# Editing a minibinder against a helix-turn-helix protein

The target is a helix-turn-helix protein from the bacterial order Hyphomicrobiales, possibly one domain of a larger chain. Its binding site spans several helices and the loops beside them, and the design facing it is a 66-residue minibinder of three helices.

Target sequence: MPKSLYTERHKAIAAMIAKTRRDNGFTQVHVAESMGGGWSQPIIASIERGGRRLDLVELIKLADIIQLDLHELIDHLRTIPDE

Starting binder: SEELIQRLEEEMIRLFEEARRRSRELYERVSRVFEEYVQDAEESGDPAAIIAALREAIREIRRLLA

Predicted structure:
């Protein structure tokens, strides 16, 4: 079975990013600017929709910007079955 | 379809890059169009609404960049 961008774990990452950003009052524009060159609002939007992958280094930086606790994220993902 | 959404998002990304090269003010105007047209549709999760919103936003942004 091929790995998919839209697995339940990928969807959970996207949803937690979107919720944390909104709850903490950050805009997608601010997050994109903080990520640096090559990032833009539609890229953040795609990530939050679950349509774009993040590597680990990118995820760590994004989580720091929006104040997402990676420990909590990982704990949540471990409750979701991996195929 | 997710493929169509991806293609429209890629075009949107290209438009943002063009706006950034031209000026900070134009980039901010493009960002407001994206928020106005696309944000609610994306929060809805409805692929058809997302596609329609992206198409309308692209049209408006192209007009601004013309």
């Amino acid at each position: 079975m091929p790995k998919s961008l839209y697995t339940e774990r990928h969807k959970a990452i996207a949803a937690m990013i979107a919720k944390t950003r909104r709850d903490n009052g950050f805009t997608q524009v601010h997050v994109a600017e903080s990520m640096g060159g090559g990032w833009s609002q539609p890229i953040i939007a795609s990530i939050e929709r679950g349509g774009r992958r993040l590597d680990l280094v990118e995820l760590i930086k994004l989580a720091d910007i929006i104040q997402l606790d990676l420990h909590e994220l990982i704990d949540h993902l471990r409750t979701i079955p991996d195929e | 379809s997710e493929e169509l959404i991806q293609r429209l998002e890629e075009e949107m990304i290209r438009l943002f890059e063009e706006a950034r090269r031209r000026s900070r003010e134009l980039y901010e105007r493009v960002s407001r169009v994206f928020e106005e047209y696309v944000q609610d549709a994306e929060e809805s999760g409805d692929p058809a609404a997302i596609i329609a919103a992206l198409r309308e936003a692209i049209r408006e942004i192209r007009r601004l960049l013309a």

Every structure and outcome here is computed rather than measured. Each variant is made from the current lead, the best design so far, and compared with it. The starting binder is the first lead.

## 1. What does Y27N do in the binder's second helix?

The variant ranks far lower. Binder Tyr27 only brushes target Trp39, Ser40 and Gln41, and the shorter asparagine keeps no steady contact. Binder Arg20 also loses its hydrogen bond to the Trp39 backbone, and binder Glu2 its packing against target Tyr6. The ring may support more of the interface than its light contacts suggest.

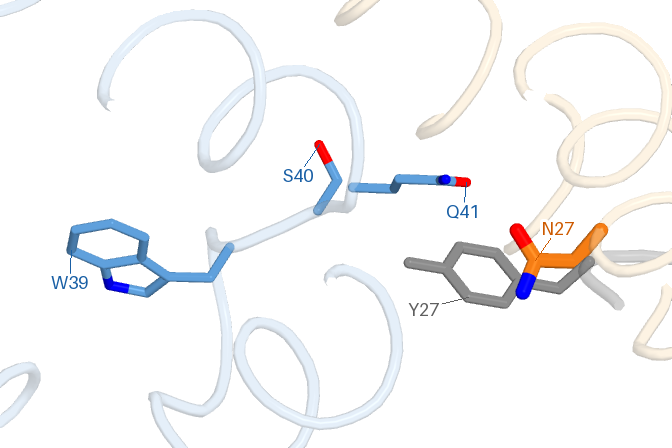
Y27N, with the old side chain in gray, the new one in orange, and target Trp39, Ser40 and Gln41 in blue. Each close-up shows one of several predicted models, with close polar atoms joined by dashes; the discussion ignores those that don't recur across predictions.

## 2. How does A53G fare in the third helix?

It ranks about the same and is not kept. Neither alanine nor glycine engages the target, and glycine's tendency to loosen helices has no evident cost here.

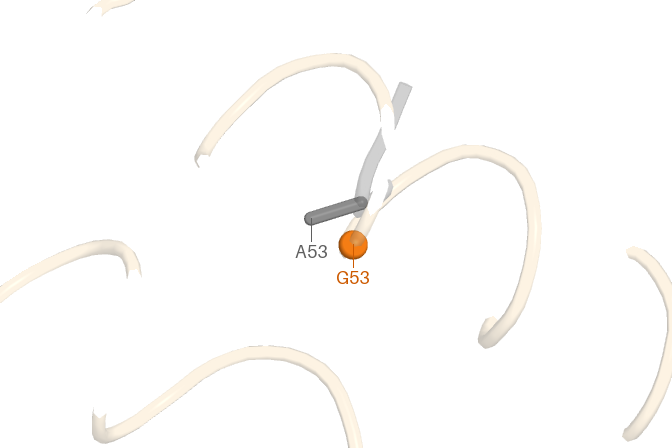
A53G, with no target residue near enough to draw.

## 3. What comes of Q6N in the first helix?

Predicted binding is essentially unchanged, so the current lead stays. Binder Gln6 hydrogen-bonds to the backbone of target Gly51, while asparagine, one carbon shorter, bonds to target Arg49. One polar contact seems to substitute for the other.

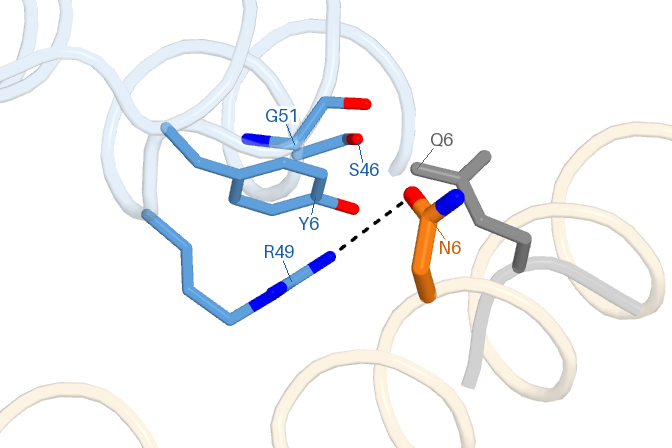
Q6N beside target Tyr6, Ser46, Arg49 and Gly51.

## 4. Does E43D matter at the end of the second helix?

The variant is expected to be a weaker binder. Binder Glu43 grazes target Arg22, whereas aspartate forms a salt bridge with target Arg21, and binder Tyr27 and Glu35 gain contacts too. However, binder Glu9 loses its hydrogen bond to target Ser46, and packing against target Tyr6 and Ala45 disappears. These losses apparently outweigh the gains.

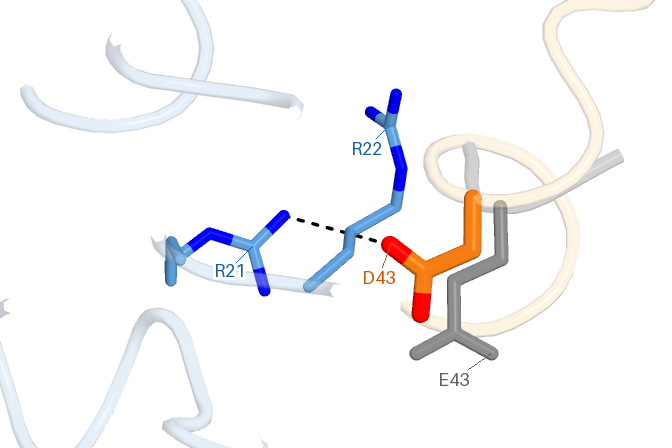
E43D near target Arg21 and Arg22, with the old binder laid onto the new pose.

## 5. What happens with E2A + Y27L?

This pair ranks far lower. At the start of the first helix, binder Glu2 hydrogen-bonds to target Tyr6, rests against it and forms a salt bridge with target Arg49. Alanine does none of this. Binder Leu27 has no lasting contact either, and the Arg20 bond to the target backbone goes again. Either edit could be responsible.

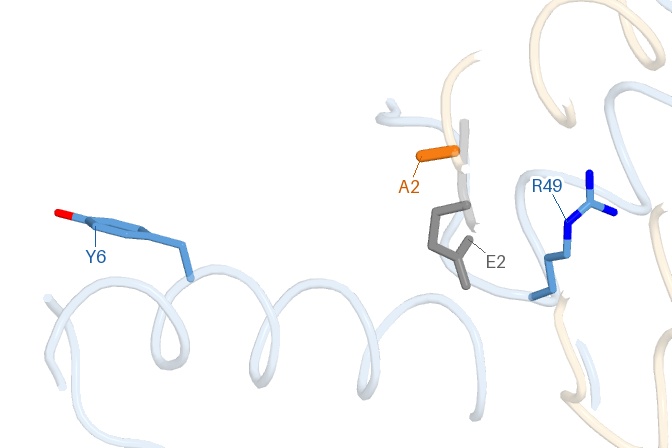
E2A beside target Tyr6 and Arg49.

## 6. How does the second helix take E35W?

A much weaker binder is expected. Binder Glu35 lightly touches target Val29 and Gln41, and tryptophan, for all its size, only skims target Gln28 and Gln41. Binder Ile5 also comes away from target Arg49, so the bulky ring may disturb how the binder sits.

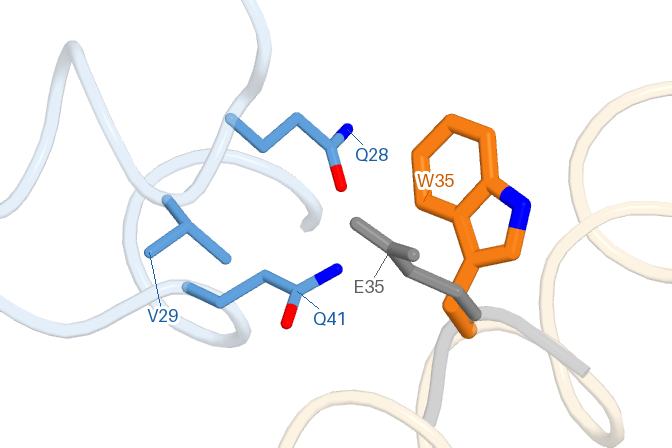
E35W with target Gln28, Val29 and Gln41.

## 7. Where does S31A + F34H land?

It ranks far lower. In the current lead's second helix, Ser31 grazes target Val29 and Gln41, while Phe34 lies against target Gln41, Pro42 and Ala45. The variant cannot be placed reliably on the target, so its contacts are unknown. Polar histidine may suit that largely nonpolar patch poorly, though the two edits are not tested separately.

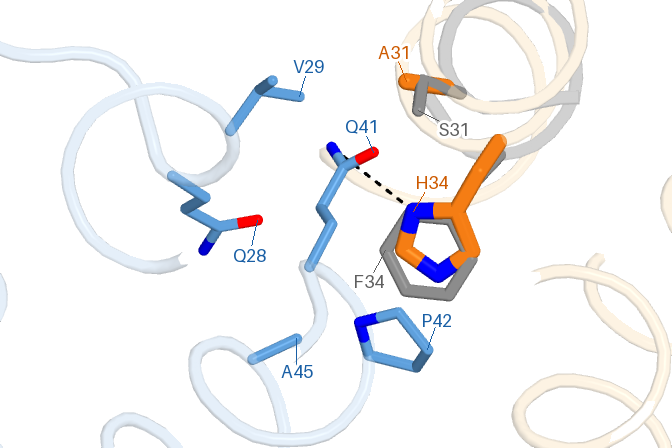
S31A + F34H among target Gln28, Val29, Gln41, Pro42 and Ala45.

## 8. What is the effect of A49L in the third helix?

The ranking hardly moves, and the current lead stays. Neither alanine nor the larger leucine makes a stable contact with the target.

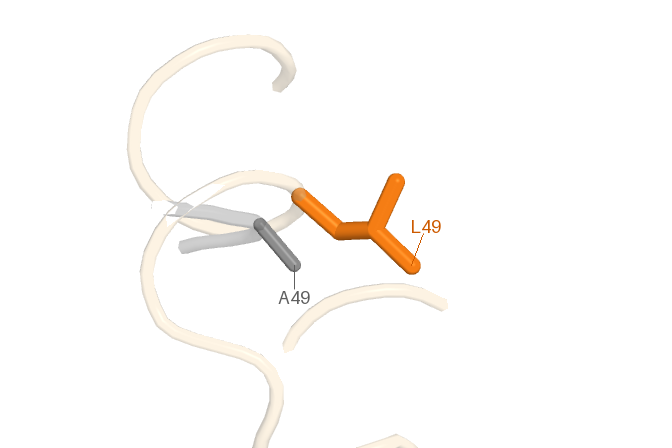
A49L, with no target residue close enough to show.

## 9. What does E2I + E35M change?

The result is expected to be a much weaker binder. Binder Ile2 still leans on target Tyr6, but cannot form glutamate's hydrogen bond or its salt bridge with target Arg49. Binder Met35 settles against target Gln41, while binder Ile5 loses touch with Arg49. The new packing may be poor payment for the lost polar contacts, but neither edit can be singled out.

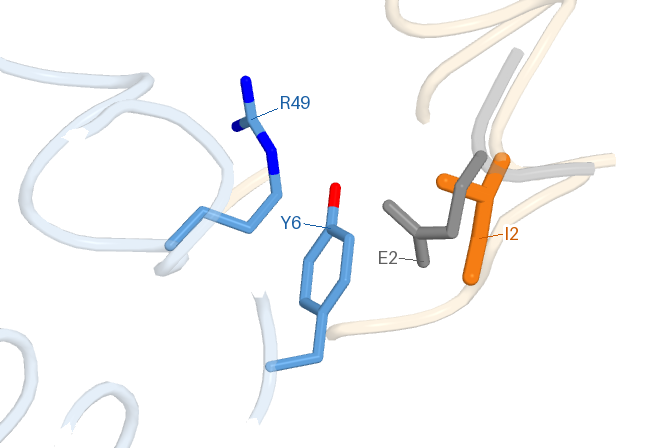
E2I next to target Tyr6 and Arg49.

## 10. How does I13E play out in the first helix?

The variant ranks far lower. Binder Ile13 nestles against target Pro42 and Ile43, and with glutamate there, no dependable bound arrangement emerges. Pressing a charge onto two nonpolar side chains probably strips away its water and offers little in return.

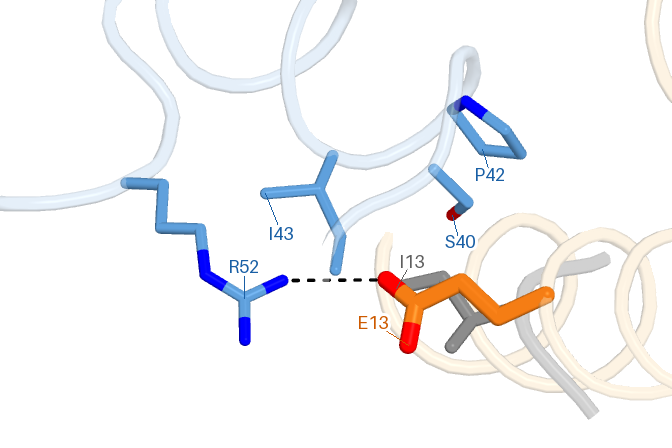
I13E with target Ser40, Pro42, Ile43 and Arg52.

## 11. What follows from E9P + F16M?

Predicted binding is much weaker. Binder Glu9 hydrogen-bonds to target Ser46 and pairs with target Arg49, while binder Phe16 covers target Ser40, Gln41 and Pro42. The variant's position on the target is uncertain. Proline removes the charge and may distort the first helix, methionine removes a ring, and either could contribute.

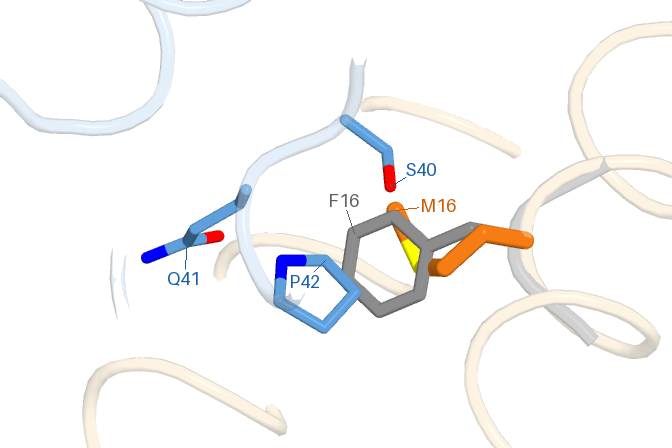
F16M by target Ser40, Gln41 and Pro42, with the variant laid onto the earlier design's pose.

## 12. How does E9R + E42T compare?

It ranks far below the current lead. No trustworthy complex is predicted, leaving only the old contacts as clues. Binder Glu42, in the second helix, merely grazes target Ala45, whereas binder Glu9 forms a salt bridge with target Arg49. Repulsion between two arginines is a plausible cause, although E42T may share the blame.

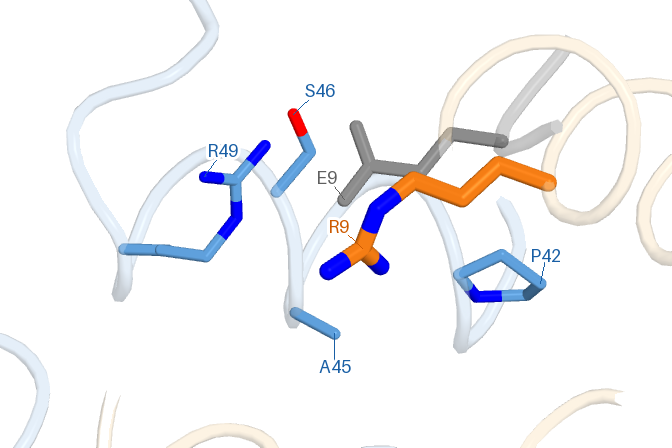
E9R with target Pro42, Ala45, Ser46 and Arg49.

## 13. What about Y27W?

This variant ranks lower. Tryptophan rests against target Ser40, which tyrosine only brushes, but binder Glu2 stops packing against target Tyr6. The drop is smaller than with asparagine, suggesting that another aromatic ring replaces tyrosine in part.

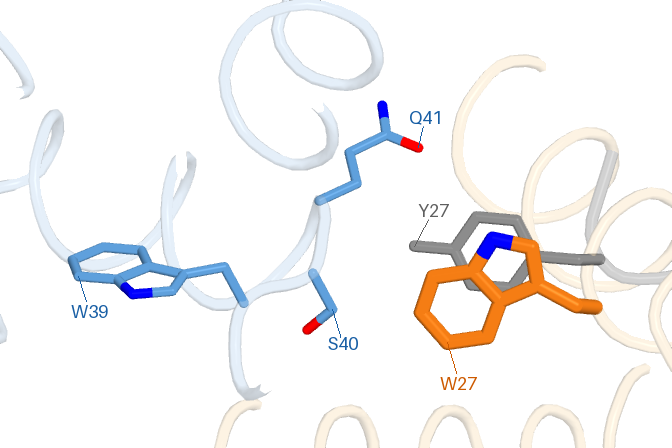
Y27W beside target Trp39, Ser40 and Gln41.

## 14. What difference does E2D + F16Y make?

The pair is expected to give a much weaker binder. Binder Asp2 keeps the charge but holds neither target Tyr6 nor Arg49, perhaps for lack of reach. Binder Tyr16 stays on target Ser40 and Pro42 but loses Gln41. Both edits are conservative, yet together they are costly, even with a new salt bridge from binder Glu43 to target Arg21.

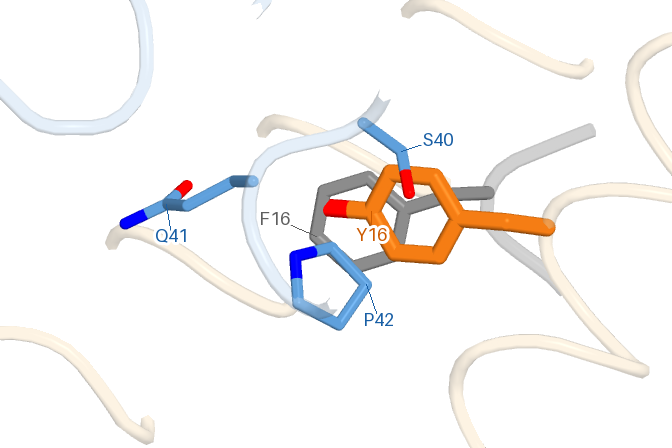
F16Y with target Ser40, Gln41 and Pro42.

## 15. How does Q6V + F16L turn out?

It ranks far lower, and the variant finds no convincing seat on the target. Valine cannot make the side-chain hydrogen bond from binder Gln6 to target Gly51, and leucine lacks the flat face that binder Phe16 lays across target Ser40 to Pro42. Either loss might explain the result.

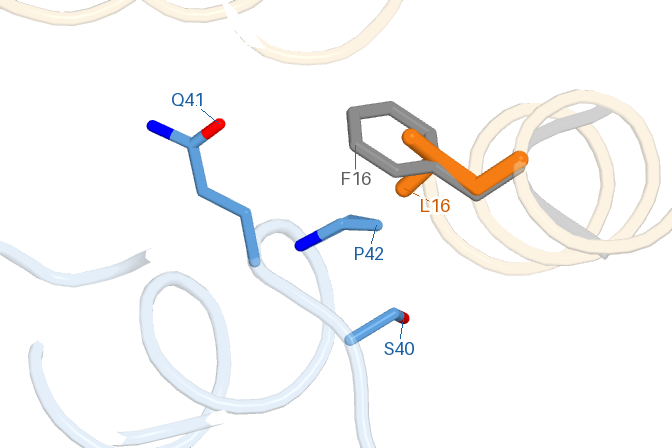
F16L near target Ser40, Gln41 and Pro42, with the variant laid onto the earlier design's pose.

## 16. What does S31Q do?

The variant is expected to be a stronger binder and becomes the current lead. Where binder Ser31 scarcely reaches target Val29 and Gln41, glutamine packs against Val29. The longer side chain probably closes a gap, enough to offset the lost contact between binder Phe34 and target Ala45.

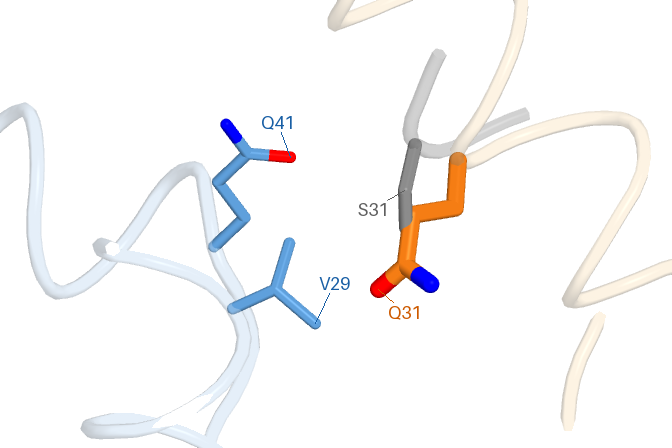
S31Q beside target Val29 and Gln41.

## 17. Does E10K matter in the first helix?

It ranks about level with the current lead and is not carried forward. Neither glutamate nor lysine holds a steady target contact here, which may be why reversing the charge does so little.

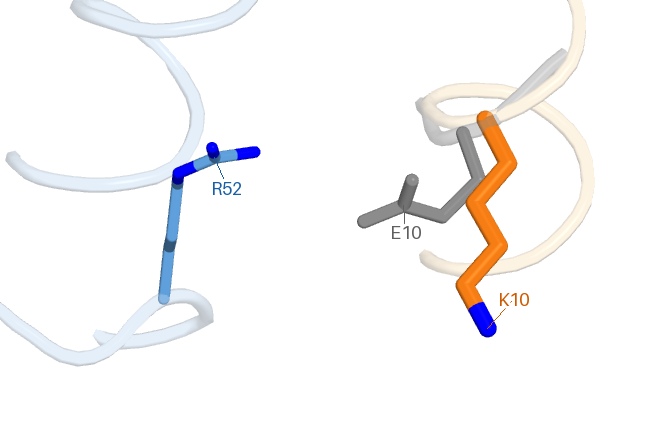
E10K near target Arg52.

## 18. What happens with E35S + A49L?

The pair ranks higher, and both edits join S31Q in the current lead. Binder Ser35 hydrogen-bonds to target Gln41, which glutamate only grazes. Binder Phe34 regains target Ala45, binder Phe16 packs against Gln41, and target Arg49 gains a salt bridge with binder Glu2 while losing packing from binder Glu9.

Binder Leu49 makes no steady contact and is neutral alone in variant 8, so E35S is the likelier cause. A small polar group seems to suit this spot better than a bulky one.

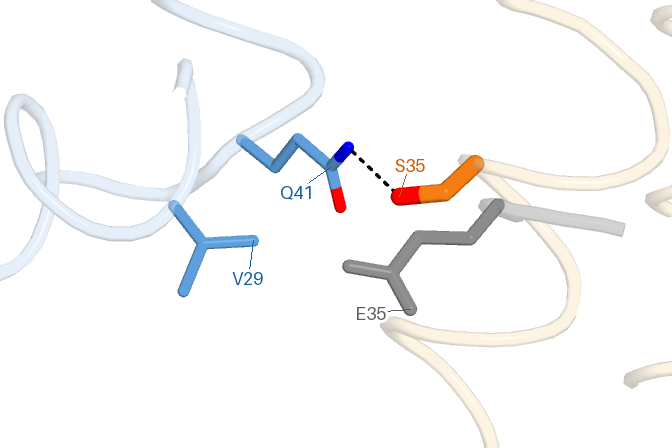
E35S with target Val29 and Gln41.

## 19. How does E42M fare?

A stronger binder is expected, and the edit is kept. Binder Glu42 only skims target Gln28 and Ala45, while methionine lies against target Ala45 and Arg49. Its flexible, nonpolar chain probably suits the alanine methyl and the arginine's hydrocarbon stem. Elsewhere, binder Glu10 gains a salt bridge with target Arg52.

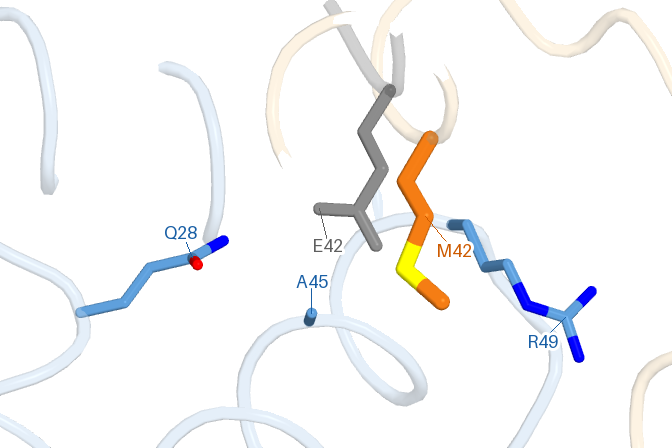
E42M among target Gln28, Ala45 and Arg49.

## What does this target want from a binder?

The best design carries S31Q + E35S + E42M + A49L and ranks far higher than the start, with a confidently predicted interface.

Final binder: SEELIQRLEEEMIRLFEEARRRSRELYERVQRVFSEYVQDAMESGDPALIIAALREAIREIRRLLA

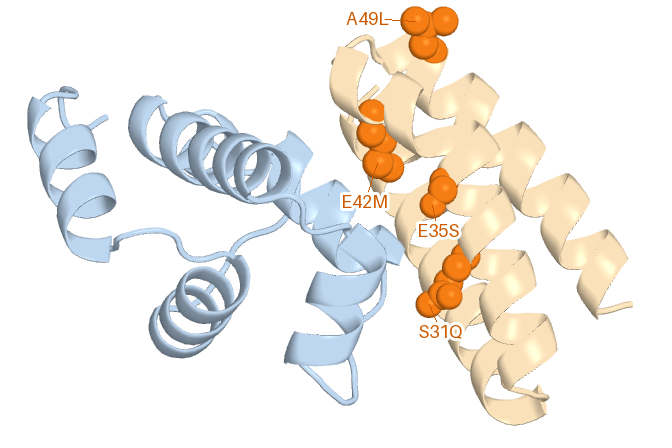
The whole final complex, with the target in pale blue, the binder in pale orange and the side chains that differ from the start as orange spheres.

The predictions favor a nonpolar center around target Pro42, covered by binder Met12, Ile13, Phe16 and Phe34. A negative charge at binder position 13 is strongly disfavored. Every variant replacing either phenylalanine also ranks far lower, although each carries a second edit.

Around that center, they favor matched polar groups. Binder Glu2 and Glu9 pair with target Arg49, Glu9 also bonds to target Ser46, and binder Gln6 and Arg20 hold the backbone of the target's loops. Asparagine serves about as well at position 6.

The predicted gains come along the binder's second helix, where glancing contacts become firm ones: glutamine at 31 against target Val29, serine at 35 bonded to target Gln41, and methionine at 42 over target Ala45 and Arg49. A light contact does not always mean room for improvement, since binder Tyr27 and Glu43 outrank the replacements tried, and the third-helix edits change little on their own. Overall, the predictions favor keeping the nonpolar center and the glutamates facing target Arg49, avoiding bulk at binder position 35, and fitting each edge side chain to its neighbor on the target.